The target is a response regulator from Nitrospina, and the sequence shown may be just one domain of it.

Target sequence: MDILLIDQESEVLDLLENLIRFASPEGNGWSIQKTNKPEDAVQLALQNGFDLVVMDPRFSEKWGLPLIKTIREVRPRTTVIVLCNCGSDLCSLYCRDRYREFGVNHHVDKTKGLLGIPGMVRDCQRNAAVC

Starting binder: PSAEERLARIAEILEQLANFYPKVGIEELSDEIVERIAELFDMNMSDEEIEELMKNPRYRRLMRKIREKKRRRRRRR

Predicted complex (target, then binder):
Amino acid sequence: MDILLIDQESEVLDLLENLIRFASPEGNGWSIQKTNKPEDAVQLALQNGFDLVVMDPRFSEKWGLPLIKTIREVRPRTTVIVLCNCGSDLCSLYCRDRYREFGVNHHVDKTKGLLGIPGMVRDCQRNAAVC
Amino acid sequence: PSAEERLARIAEILEQLANFYPKVGIEELSDEIVERIAELFDMNMSDEEIEELMKNPRYRRLMRKIREKKRRRRRRR
């Protein structure tokens, strides 16, 4: 399973990788690439085939959600999970509609939902056609 | 991986979690966050690992929660 993690903060990238690998017996065998650099994110996401991309779109004002749209157009089988920071029900509804327009498969509140990501990754492995 | 290496890895993840949530100690995390951490860890820690980390007061609250969830899982029919 090939995973790409994109976030502005290297500490979040390291935490996500550790959680994903720790929570699954197969996790140590997964290919997990990480970046916090916009140029590398664009190059990796578009030139490589990933099963799953987990992204905080705030890593780049220029790319963020536009990169997701391009990934979904070029590689429609790649699952994209967005880390958002809404904090309210009204903001959550707004983000859902906006993310859907860009082709986001799932969005997760970064603070409250981080610990649910390993389960989503396992579901993606077990059911790659639906992920 | 040795027992010491696994314990160091687990402690590293616990500290990363404490730093991620508004820089409070792991012992000060909300009950909701503690419950979610325990759900993730209960199938991925041995009894020996839990008891070793229980010796550290910083991790004791979370280790008790993990131990409780493991005990409930074992009693389930």
């Amino acid at each position: 399973m090939d995973i790409l993690l994109i976030d502005q903060e290297s500490e979040v990238l390291d935490l996500l990788e550790n959680l994903i690998r720790f929570a699954s017996p197969e996790g140590n065998g997964w290919s997990i690439q990480k970046t916090n650099k916009p140029e590398d994110a664009v190059q990796l996401a578009l030139q490589n085939g990933f099963d799953l991309v987990v992204m905080d779109p705030r890593f780049s004002e220029k790319w963020g959600l536009p990169l997701i749209k391009t990934i979904r157009e070029v590689r429609p089988r790649t699952t994209v999970i967005v880390l958002c920071n809404c904090g309210s029900d009204l903001c959550s509804l707004y983000c859902r509609d906006r993310y859907r327009e860009f082709g986001v498969n799932h969005h997760v509140d970064k603070t409250k939902g981080l610990l649910g990501i390993p389960g989503m990754v396992r579901d993606c492995q077990r059911n790659a056609a639906v992920c | 991986p040795s027992a010491e290496e696994r314990l160091a890895r687990i402690a590293e993840i616990l500290e990363q979690l404490a730093n991620f949530y508004p820089k409070v100690g792991i012992e000060e995390l909300s009950d909701e966050i503690v419950e979610r951490i325990a759900e993730l860890f209960d199938m991925n820690m041995s009894d020996e690992e839990i008891e070793e980390l229980m010796k550290n007061p910083r991790y004791r609250r979370l280790m008790r929660k993990i131990r409780e969830k493991k005990r409930r899982r074992r009693r389930r029919r």

Every structure and every binding outcome described here comes from computation, and none has been measured in the laboratory.

The first mutant tests the loop that follows the binder's first helix. With glutamine in place of Tyr21, the binder is predicted to bind the target less tightly. In the starting design, Tyr21 lies against the target's Thr111, and its side chain hydrogen-bonds to that residue's backbone. Gln21 keeps only a glancing contact with Thr111, and the binder's Phe20 loses its own contact there. A new hydrogen bond from the binder's Arg9 to the target's Asn18 doesn't make up the difference. Glutamine is polar and can hydrogen-bond, but it lacks an aromatic ring, which probably matters here. The starting design remains the current lead.

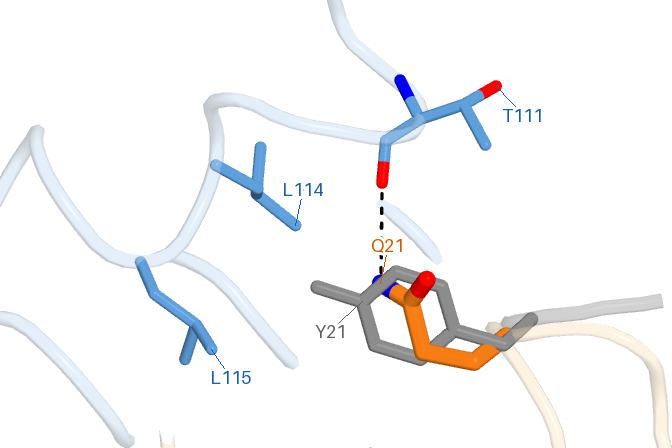
Glutamine (orange) in place of Tyr21 (gray) on the binder, with the target's Thr111, Leu114 and Leu115 in blue. The close-ups each come from a single predicted structure, whose polar contacts are dashed; a bond that most other predictions lack is treated as absent in the text.

The next mutant carries two mutations: valine in place of Phe20, near the end of helix 1, and tryptophan in place of Arg36, in helix 2. Binding to the target is predicted to be worse. Phe20 is a broad contact, touching the target's Val12, Leu15, Lys110, Thr111 and Leu114, whereas Val20 reaches only Leu15. Trp36, meanwhile, gains ground: Arg36 touches only Leu115, and the tryptophan adds Lys112 and Gly113. A likely reason for the loss is that valine is too small to cover what phenylalanine covers, but the two mutations came together, so neither can be blamed with certainty. The current lead doesn't change.

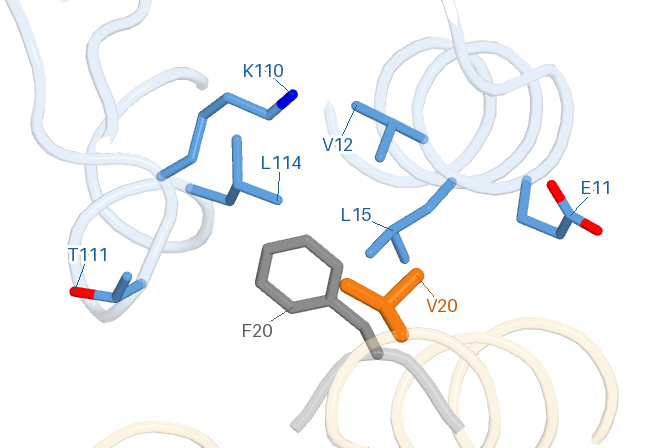
Valine in place of Phe20 on the binder, with the target's Glu11, Val12, Leu15, Lys110, Thr111 and Leu114.

Another double mutant puts isoleucine in place of Leu17, in helix 1, and isoleucine in place of Leu40, in helix 2. Bearing both substitutions, the binder is predicted to bind the target more strongly. Leu17 sits against the target's Leu15, while Ile17 sits against Leu115. Leu40 touches Ala23 and Pro118, while Ile40 also turns to Leu115. Leucine and isoleucine are equally greasy and the same size, differing only in where they branch, so the gain may come from a better fit of shape around Leu115. How much each mutation contributes is unknown. This mutant becomes the current lead.

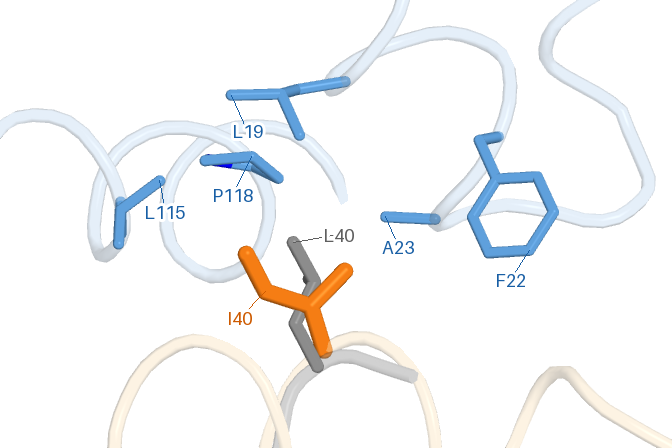
Isoleucine in place of Leu40 on the binder, with the target's Leu19, Phe22, Ala23, Leu115 and Pro118.

Position 9 is in helix 1, at the edge of the interface. The mutant with methionine in place of Arg9 shows essentially unchanged predicted binding to the target. Arg9 only grazes the target's Asn18, and Met9 only grazes Phe22. Swapping a charged side chain for a greasy one probably matters little when neither makes a firm contact. The current lead is kept.

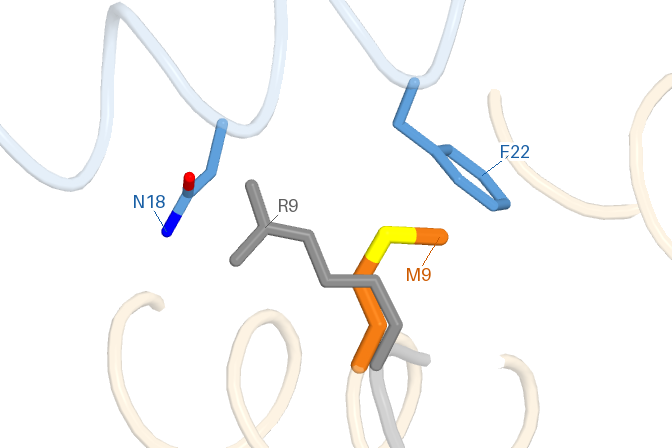
Methionine in place of Arg9 on the binder, with the target's Asn18 and Phe22.

The same helix is then changed at two places, with leucine in place of Arg9 and histidine in place of Ile13. With this pair, the binder appears, by prediction, to bind the target much less tightly. In the current lead, Ile13 rests on the target's Asn18 and Phe22, while Arg9 has only its slight touch on Asn18. For the double mutant, the model can't place the binder with confidence, so there are no new contacts to interpret. Histidine is more polar than isoleucine and may suit the greasy face of Phe22 poorly, but the pair was tested together and the blame can't be divided. The current lead stays.

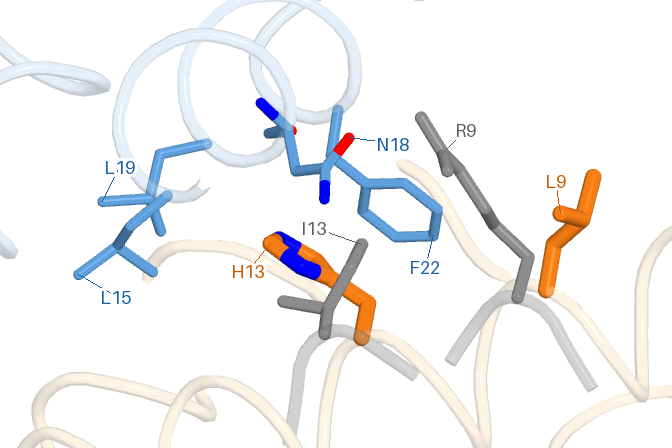
Histidine in place of Ile13 and leucine in place of Arg9 on the binder, with the target's Leu15, Asn18, Leu19 and Phe22.

Attention moves to helix 2, where the next mutant has arginine in place of Asn44. Binding to the target is predicted to be better. Asn44 already touches the target's Phe22 and Ala23. Arg44 keeps both contacts, extends to Pro25, and places a side-chain hydrogen bond on the backbone of Phe22. Elsewhere, the binder's Ile17 picks up a contact with the target's Leu19. Arginine is longer than asparagine, and that extra reach is the likely source of the gain. The mutation is carried forward in a new current lead.

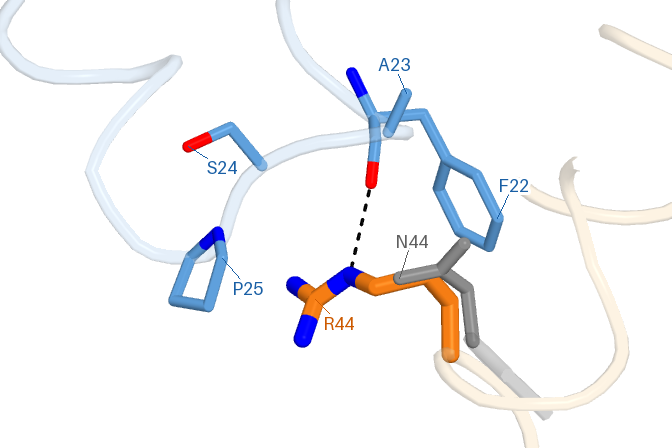
Arginine in place of Asn44 on the binder, with the target's Phe22, Ala23, Ser24 and Pro25.

Earlier in helix 2, a mutant has glutamine in place of Arg36. Bearing this substitution, the binder is predicted to bind the target more strongly. On contacts alone this is surprising. Arg36 touches the target's Leu115 and hydrogen-bonds through its side chain to the backbone of Lys112; Gln36 keeps the first contact and loses the second. One possible reason is charge: arginine and the target's lysine are both positive, and glutamine removes that repulsion. The contacts themselves don't settle the matter. The glutamine joins the current lead.

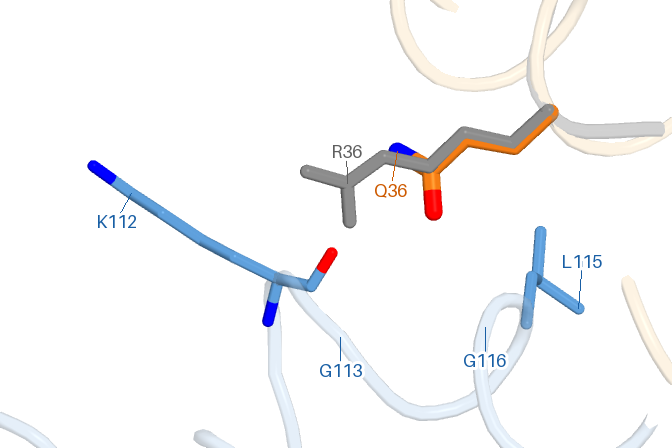
Glutamine in place of Arg36 on the binder, with the target's Lys112, Gly113, Leu115 and Gly116.

Two positions already visited change together in the next mutant: glutamine in place of Phe20, and valine in place of Gln36. It shows strongly reduced predicted binding to the target. Phe20 touches the target's Val12, Leu15, Lys110 and Leu114 in the current lead, and Gln20 holds on to Leu15 alone. Val36 still meets Leu115, as Gln36 does. The binder's Tyr21 also loses its hydrogen bond to the backbone of Thr111. A polar side chain probably makes a poor substitute for an aromatic ring among these largely greasy neighbors, though the change at position 36 may contribute too. The current lead is unchanged.

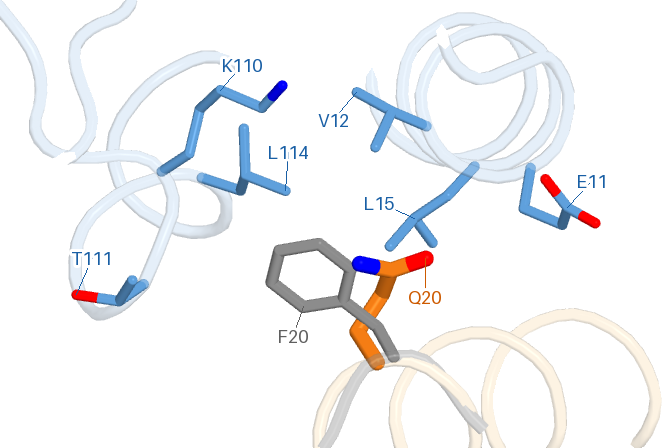
Glutamine in place of Phe20 on the binder, with the target's Glu11, Val12, Leu15, Lys110, Thr111 and Leu114.

Position 23 belongs to the loop between the first two helices. With arginine in place of Lys23, the binder appears, by prediction, to bind the target about as tightly as before. Neither side chain makes a lasting contact with the target. Both are also long and positively charged, so little would be expected to change. The lysine stays in the current lead.

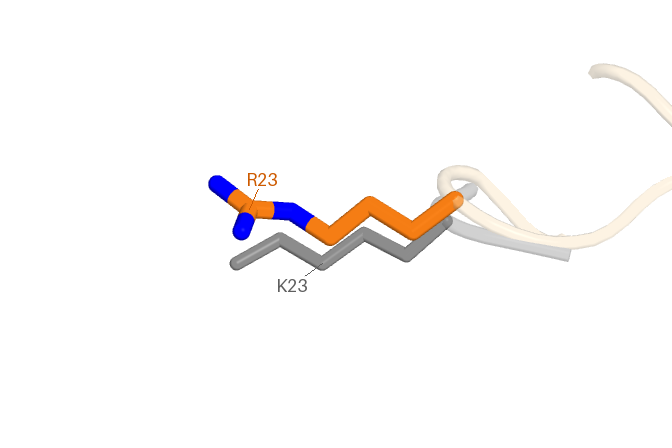
Arginine in place of Lys23 on the binder, with no target residue close enough to be drawn.

The next mutant returns to helix 1 with leucine in place of Ile17, while Ile40 stays as it is. Binding to the target is predicted to be worse. Ile17 touches the target's Leu19 and Leu115; Leu17 keeps Leu19 but trades Leu115 for Leu15. The binder's Tyr21 shifts as well, gaining a contact with Leu115 and losing its hydrogen bond to the backbone of Thr111. Since the two side chains match in size and greasiness, the difference probably lies in shape. This single mutation shows that isoleucine is favored at position 17 in the current lead, which stays as it was.

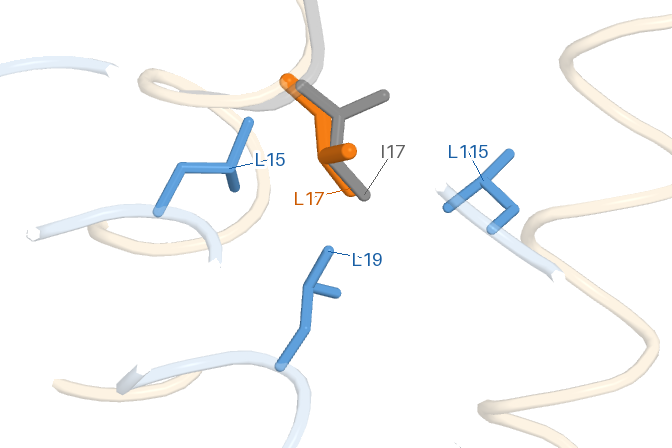
Leucine in place of Ile17 on the binder, with the target's Leu15, Leu19 and Leu115.

Helix 2 is tested again with serine in place of Arg44. Bearing this substitution, the binder is predicted to bind the target far less strongly. Arg44 touches Phe22, Ala23 and Pro25 on the target and hydrogen-bonds to the backbone of Phe22. Ser44 makes no steady contact at all, most likely because it is too short. The binder's Arg9 gains a contact with Phe22 and a hydrogen bond to Asn28, but Ile17 loses Leu19, Ile40 loses Ala23, and Tyr21 loses its hydrogen bond to Thr111. The current lead keeps its arginine.

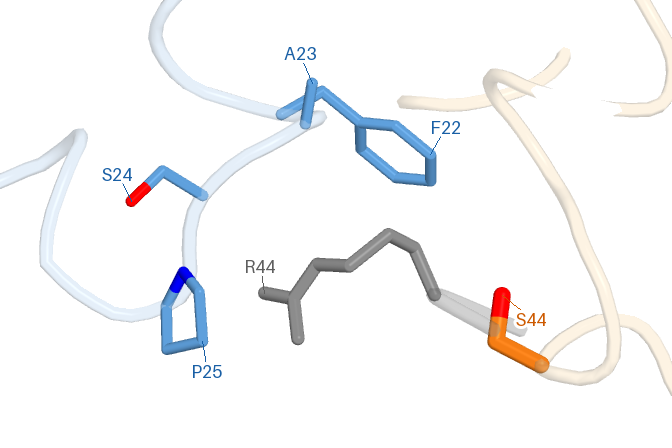
Serine in place of Arg44 on the binder, with the target's Phe22, Ala23, Ser24 and Pro25.

Nearby in the same helix, Phe41 lies against the target's Phe22. The mutant with glycine in place of Phe41 shows greatly reduced predicted binding to the target. Glycine has no side chain to offer, so the contact between the two aromatic rings is gone, which is the likeliest cause of the loss. Ile40 moves onto Phe22 but gives up Leu115, while Ile17 loses Leu19 and Tyr21 loses its hydrogen bond to the backbone of Thr111. The current lead holds.

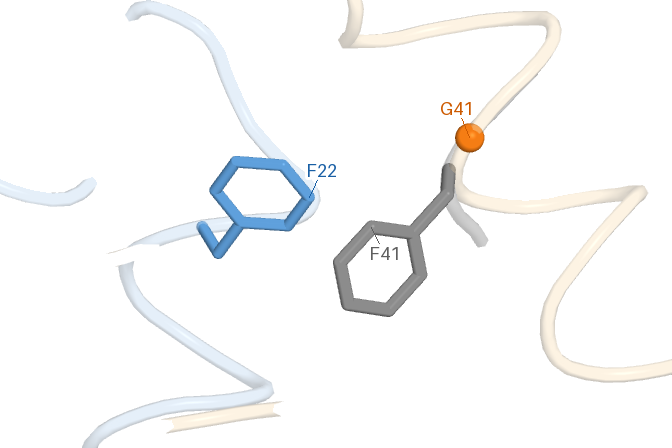
Glycine in place of Phe41 on the binder, with the target's Phe22.

Position 36 is tried once more, with histidine in place of Gln36. With this mutation, the binder appears, by prediction, to bind the target much less tightly. Both Gln36 and His36 rest on the target's Leu115, and no other contact is seen to change. The contacts therefore don't explain so large a drop, and it is better to leave the cause open. The current lead still carries glutamine.

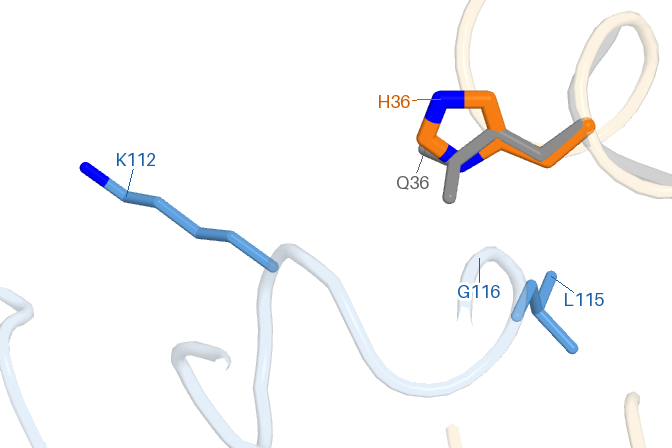
Histidine in place of Gln36 on the binder, with the target's Lys112, Leu115 and Gly116.

A further double mutant has valine in place of Phe20 and phenylalanine in place of Ile37, which is in helix 2. Binding to the target is predicted to be far worse. Val20 keeps the target's Val12 and Leu15 but loses Lys110 and Leu114. Phe37 makes a firm contact with Leu115, which Ile37 only brushes. Around them, Ile17 exchanges Leu19 for Leu15, Ile40 gains Pro118, and the hydrogen bond from Tyr21 moves from the backbone of Thr111 to that of Lys110. The smaller side chain at position 20 is a plausible cause, but Phe37 could also be disturbing the fit. The current lead remains.

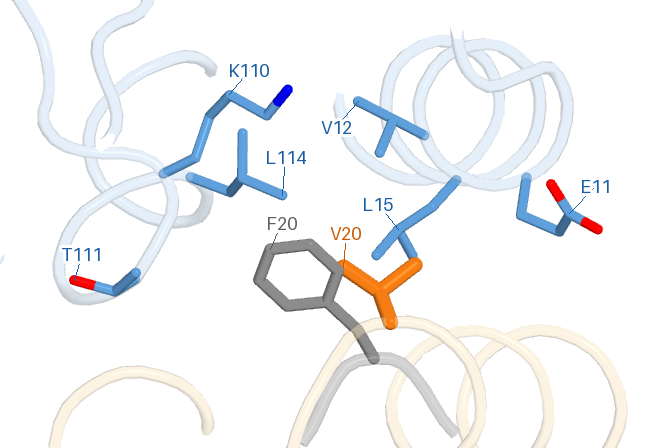
Valine in place of Phe20 on the binder, with the target's Glu11, Val12, Leu15, Lys110, Thr111 and Leu114.

Next comes proline in place of Gln36. Bearing this substitution, the binder is predicted to bind the target less strongly. Pro36 still touches the target's Leu115, and Tyr21 even gains a contact with that residue, so the contacts give no reason for the loss. Proline fits poorly within most helices, and strain in helix 2 is one possibility. Glutamine stays in the current lead.

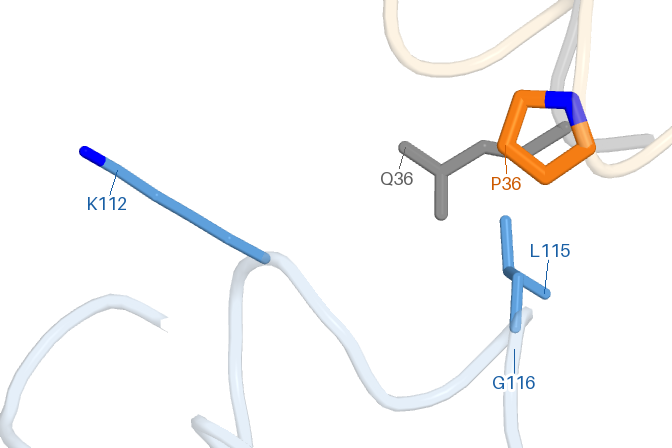
Proline in place of Gln36 on the binder, with the target's Lys112, Leu115 and Gly116.

Two mutations outside the main contact surface are tested together: lysine in place of Glu12, in helix 1, and serine in place of Val24, in the loop after it. The mutant shows improved predicted binding to the target. Glu12 and Val24 make no steady contact with the target; Lys12 just grazes Asn18, and Ser24 still touches nothing. The clearer changes are in neighbors: Arg9 now lies on Phe22 and hydrogen-bonds to Asn28, and Ile13 adds Leu19. These new contacts may account for the gain, but why they form, and which mutation matters, can't be told. Both mutations enter the current lead.

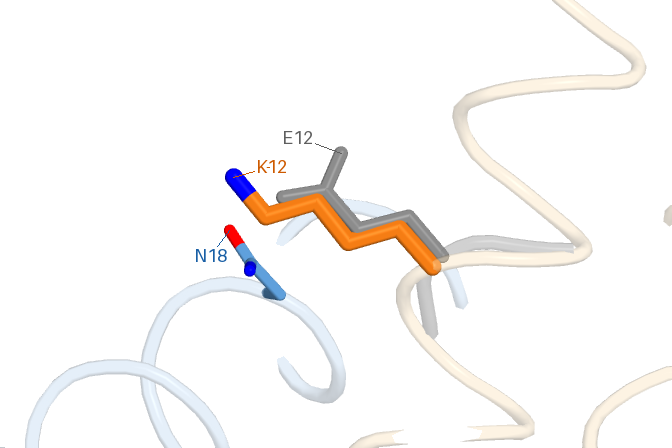
Lysine in place of Glu12 on the binder, with the target's Asn18.

The following mutant has proline in place of Ile17 and lysine in place of Arg44. With both, the binder appears, by prediction, to bind the target much less tightly. The lead's Ile17 touches Leu19 and Leu115, and its Arg44 holds Phe22, Ala23 and Pro25 along with the backbone of Phe22. The model finds no reliable placement for the double mutant, so what replaces those contacts is unknown. Proline within helix 1 probably disturbs the helix, but this test can't say how well lysine alone would serve at position 44. The current lead is retained.

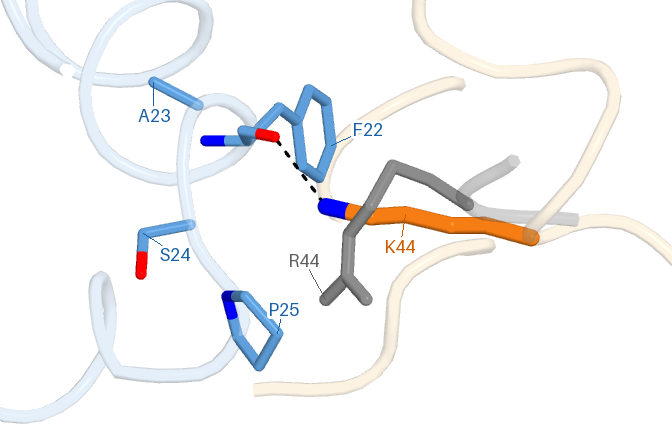
Lysine in place of Arg44 on the binder, with the target's Phe22, Ala23, Ser24 and Pro25.

Position 13 is now changed on its own, to tryptophan in place of Ile13. Binding to the target is predicted to be far worse. Ile13 touches the target's Asn18, Leu19 and Phe22, and Trp13 keeps only Asn18 and Phe22. Arg9 loses both Phe22 and its hydrogen bond to Asn28, and Gln16 loses its hydrogen bond to Asn18. New contacts appear, including Ile17 on Leu15, Phe41 on Leu19, and a hydrogen bond from Gln36 to the backbone of Lys112, but they don't compensate. Tryptophan is much larger than isoleucine and is probably too bulky for this spot. The current lead is not replaced.

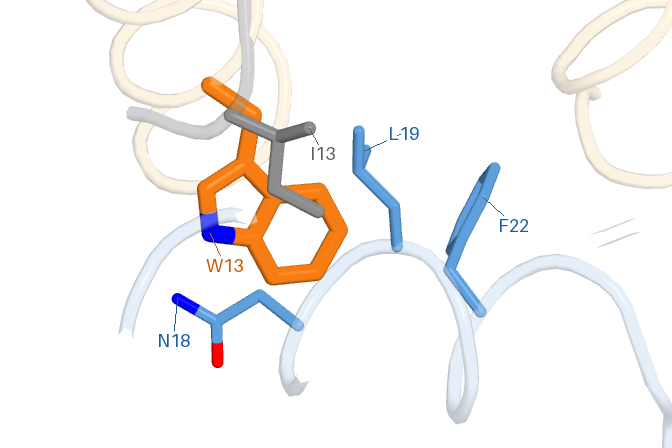
Tryptophan in place of Ile13 on the binder, with the target's Asn18, Leu19 and Phe22.

The best design overall is therefore the mutant that added Lys12 and Ser24, which also carries Ile17, Ile40, Arg44 and Gln36. It is predicted to bind far more strongly than the starting design, and the model places its interface with confidence.

Final design: PSAEERLARIAKILEQIANFYPKSGIEELSDEIVEQIAEIFDMRMSDEEIEELMKNPRYRRLMRKIREKKRRRRRRR

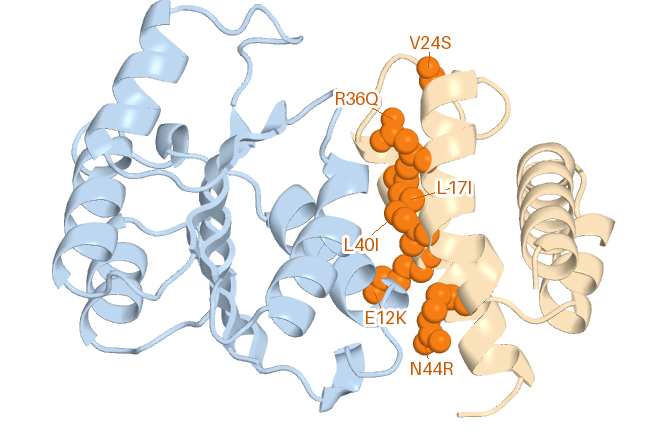
The whole final complex, with the target in pale blue, the binder in pale orange, and the side chains that differ from the start as orange spheres.

Taken together, the predictions favor a binder that lays two helices over a mostly greasy surface on this target, centered on Phe22, Leu15, Leu19 and Leu115. On helix 1, position 13 wants a greasy side chain of moderate size: isoleucine is favored, and tryptophan alone is costly. Position 17 favors isoleucine over leucine. Position 20 seems to want the full phenylalanine, since every mutant with a smaller or polar side chain there is predicted to be worse, although each also carried a second mutation. In the loop, Tyr21 is favored over glutamine for its ring and its hydrogen bond to the backbone of Thr111.

On helix 2, Phe41 should keep its aromatic contact with Phe22, and position 44 favors a long arginine that reaches past Phe22 to Pro25; serine falls far short, and lysine hasn't been tested alone. Position 40 carries isoleucine in the best design, but its benefit was never separated from that of Ile17. At position 36, glutamine is the best choice tried, for reasons the contacts don't reveal, and histidine and proline are best avoided. At the rim, Arg9 makes useful-looking contacts in the final design, though methionine did about as well in an earlier lead. Lys12 and Ser24 are worth keeping as a pair, because only the pair was tested.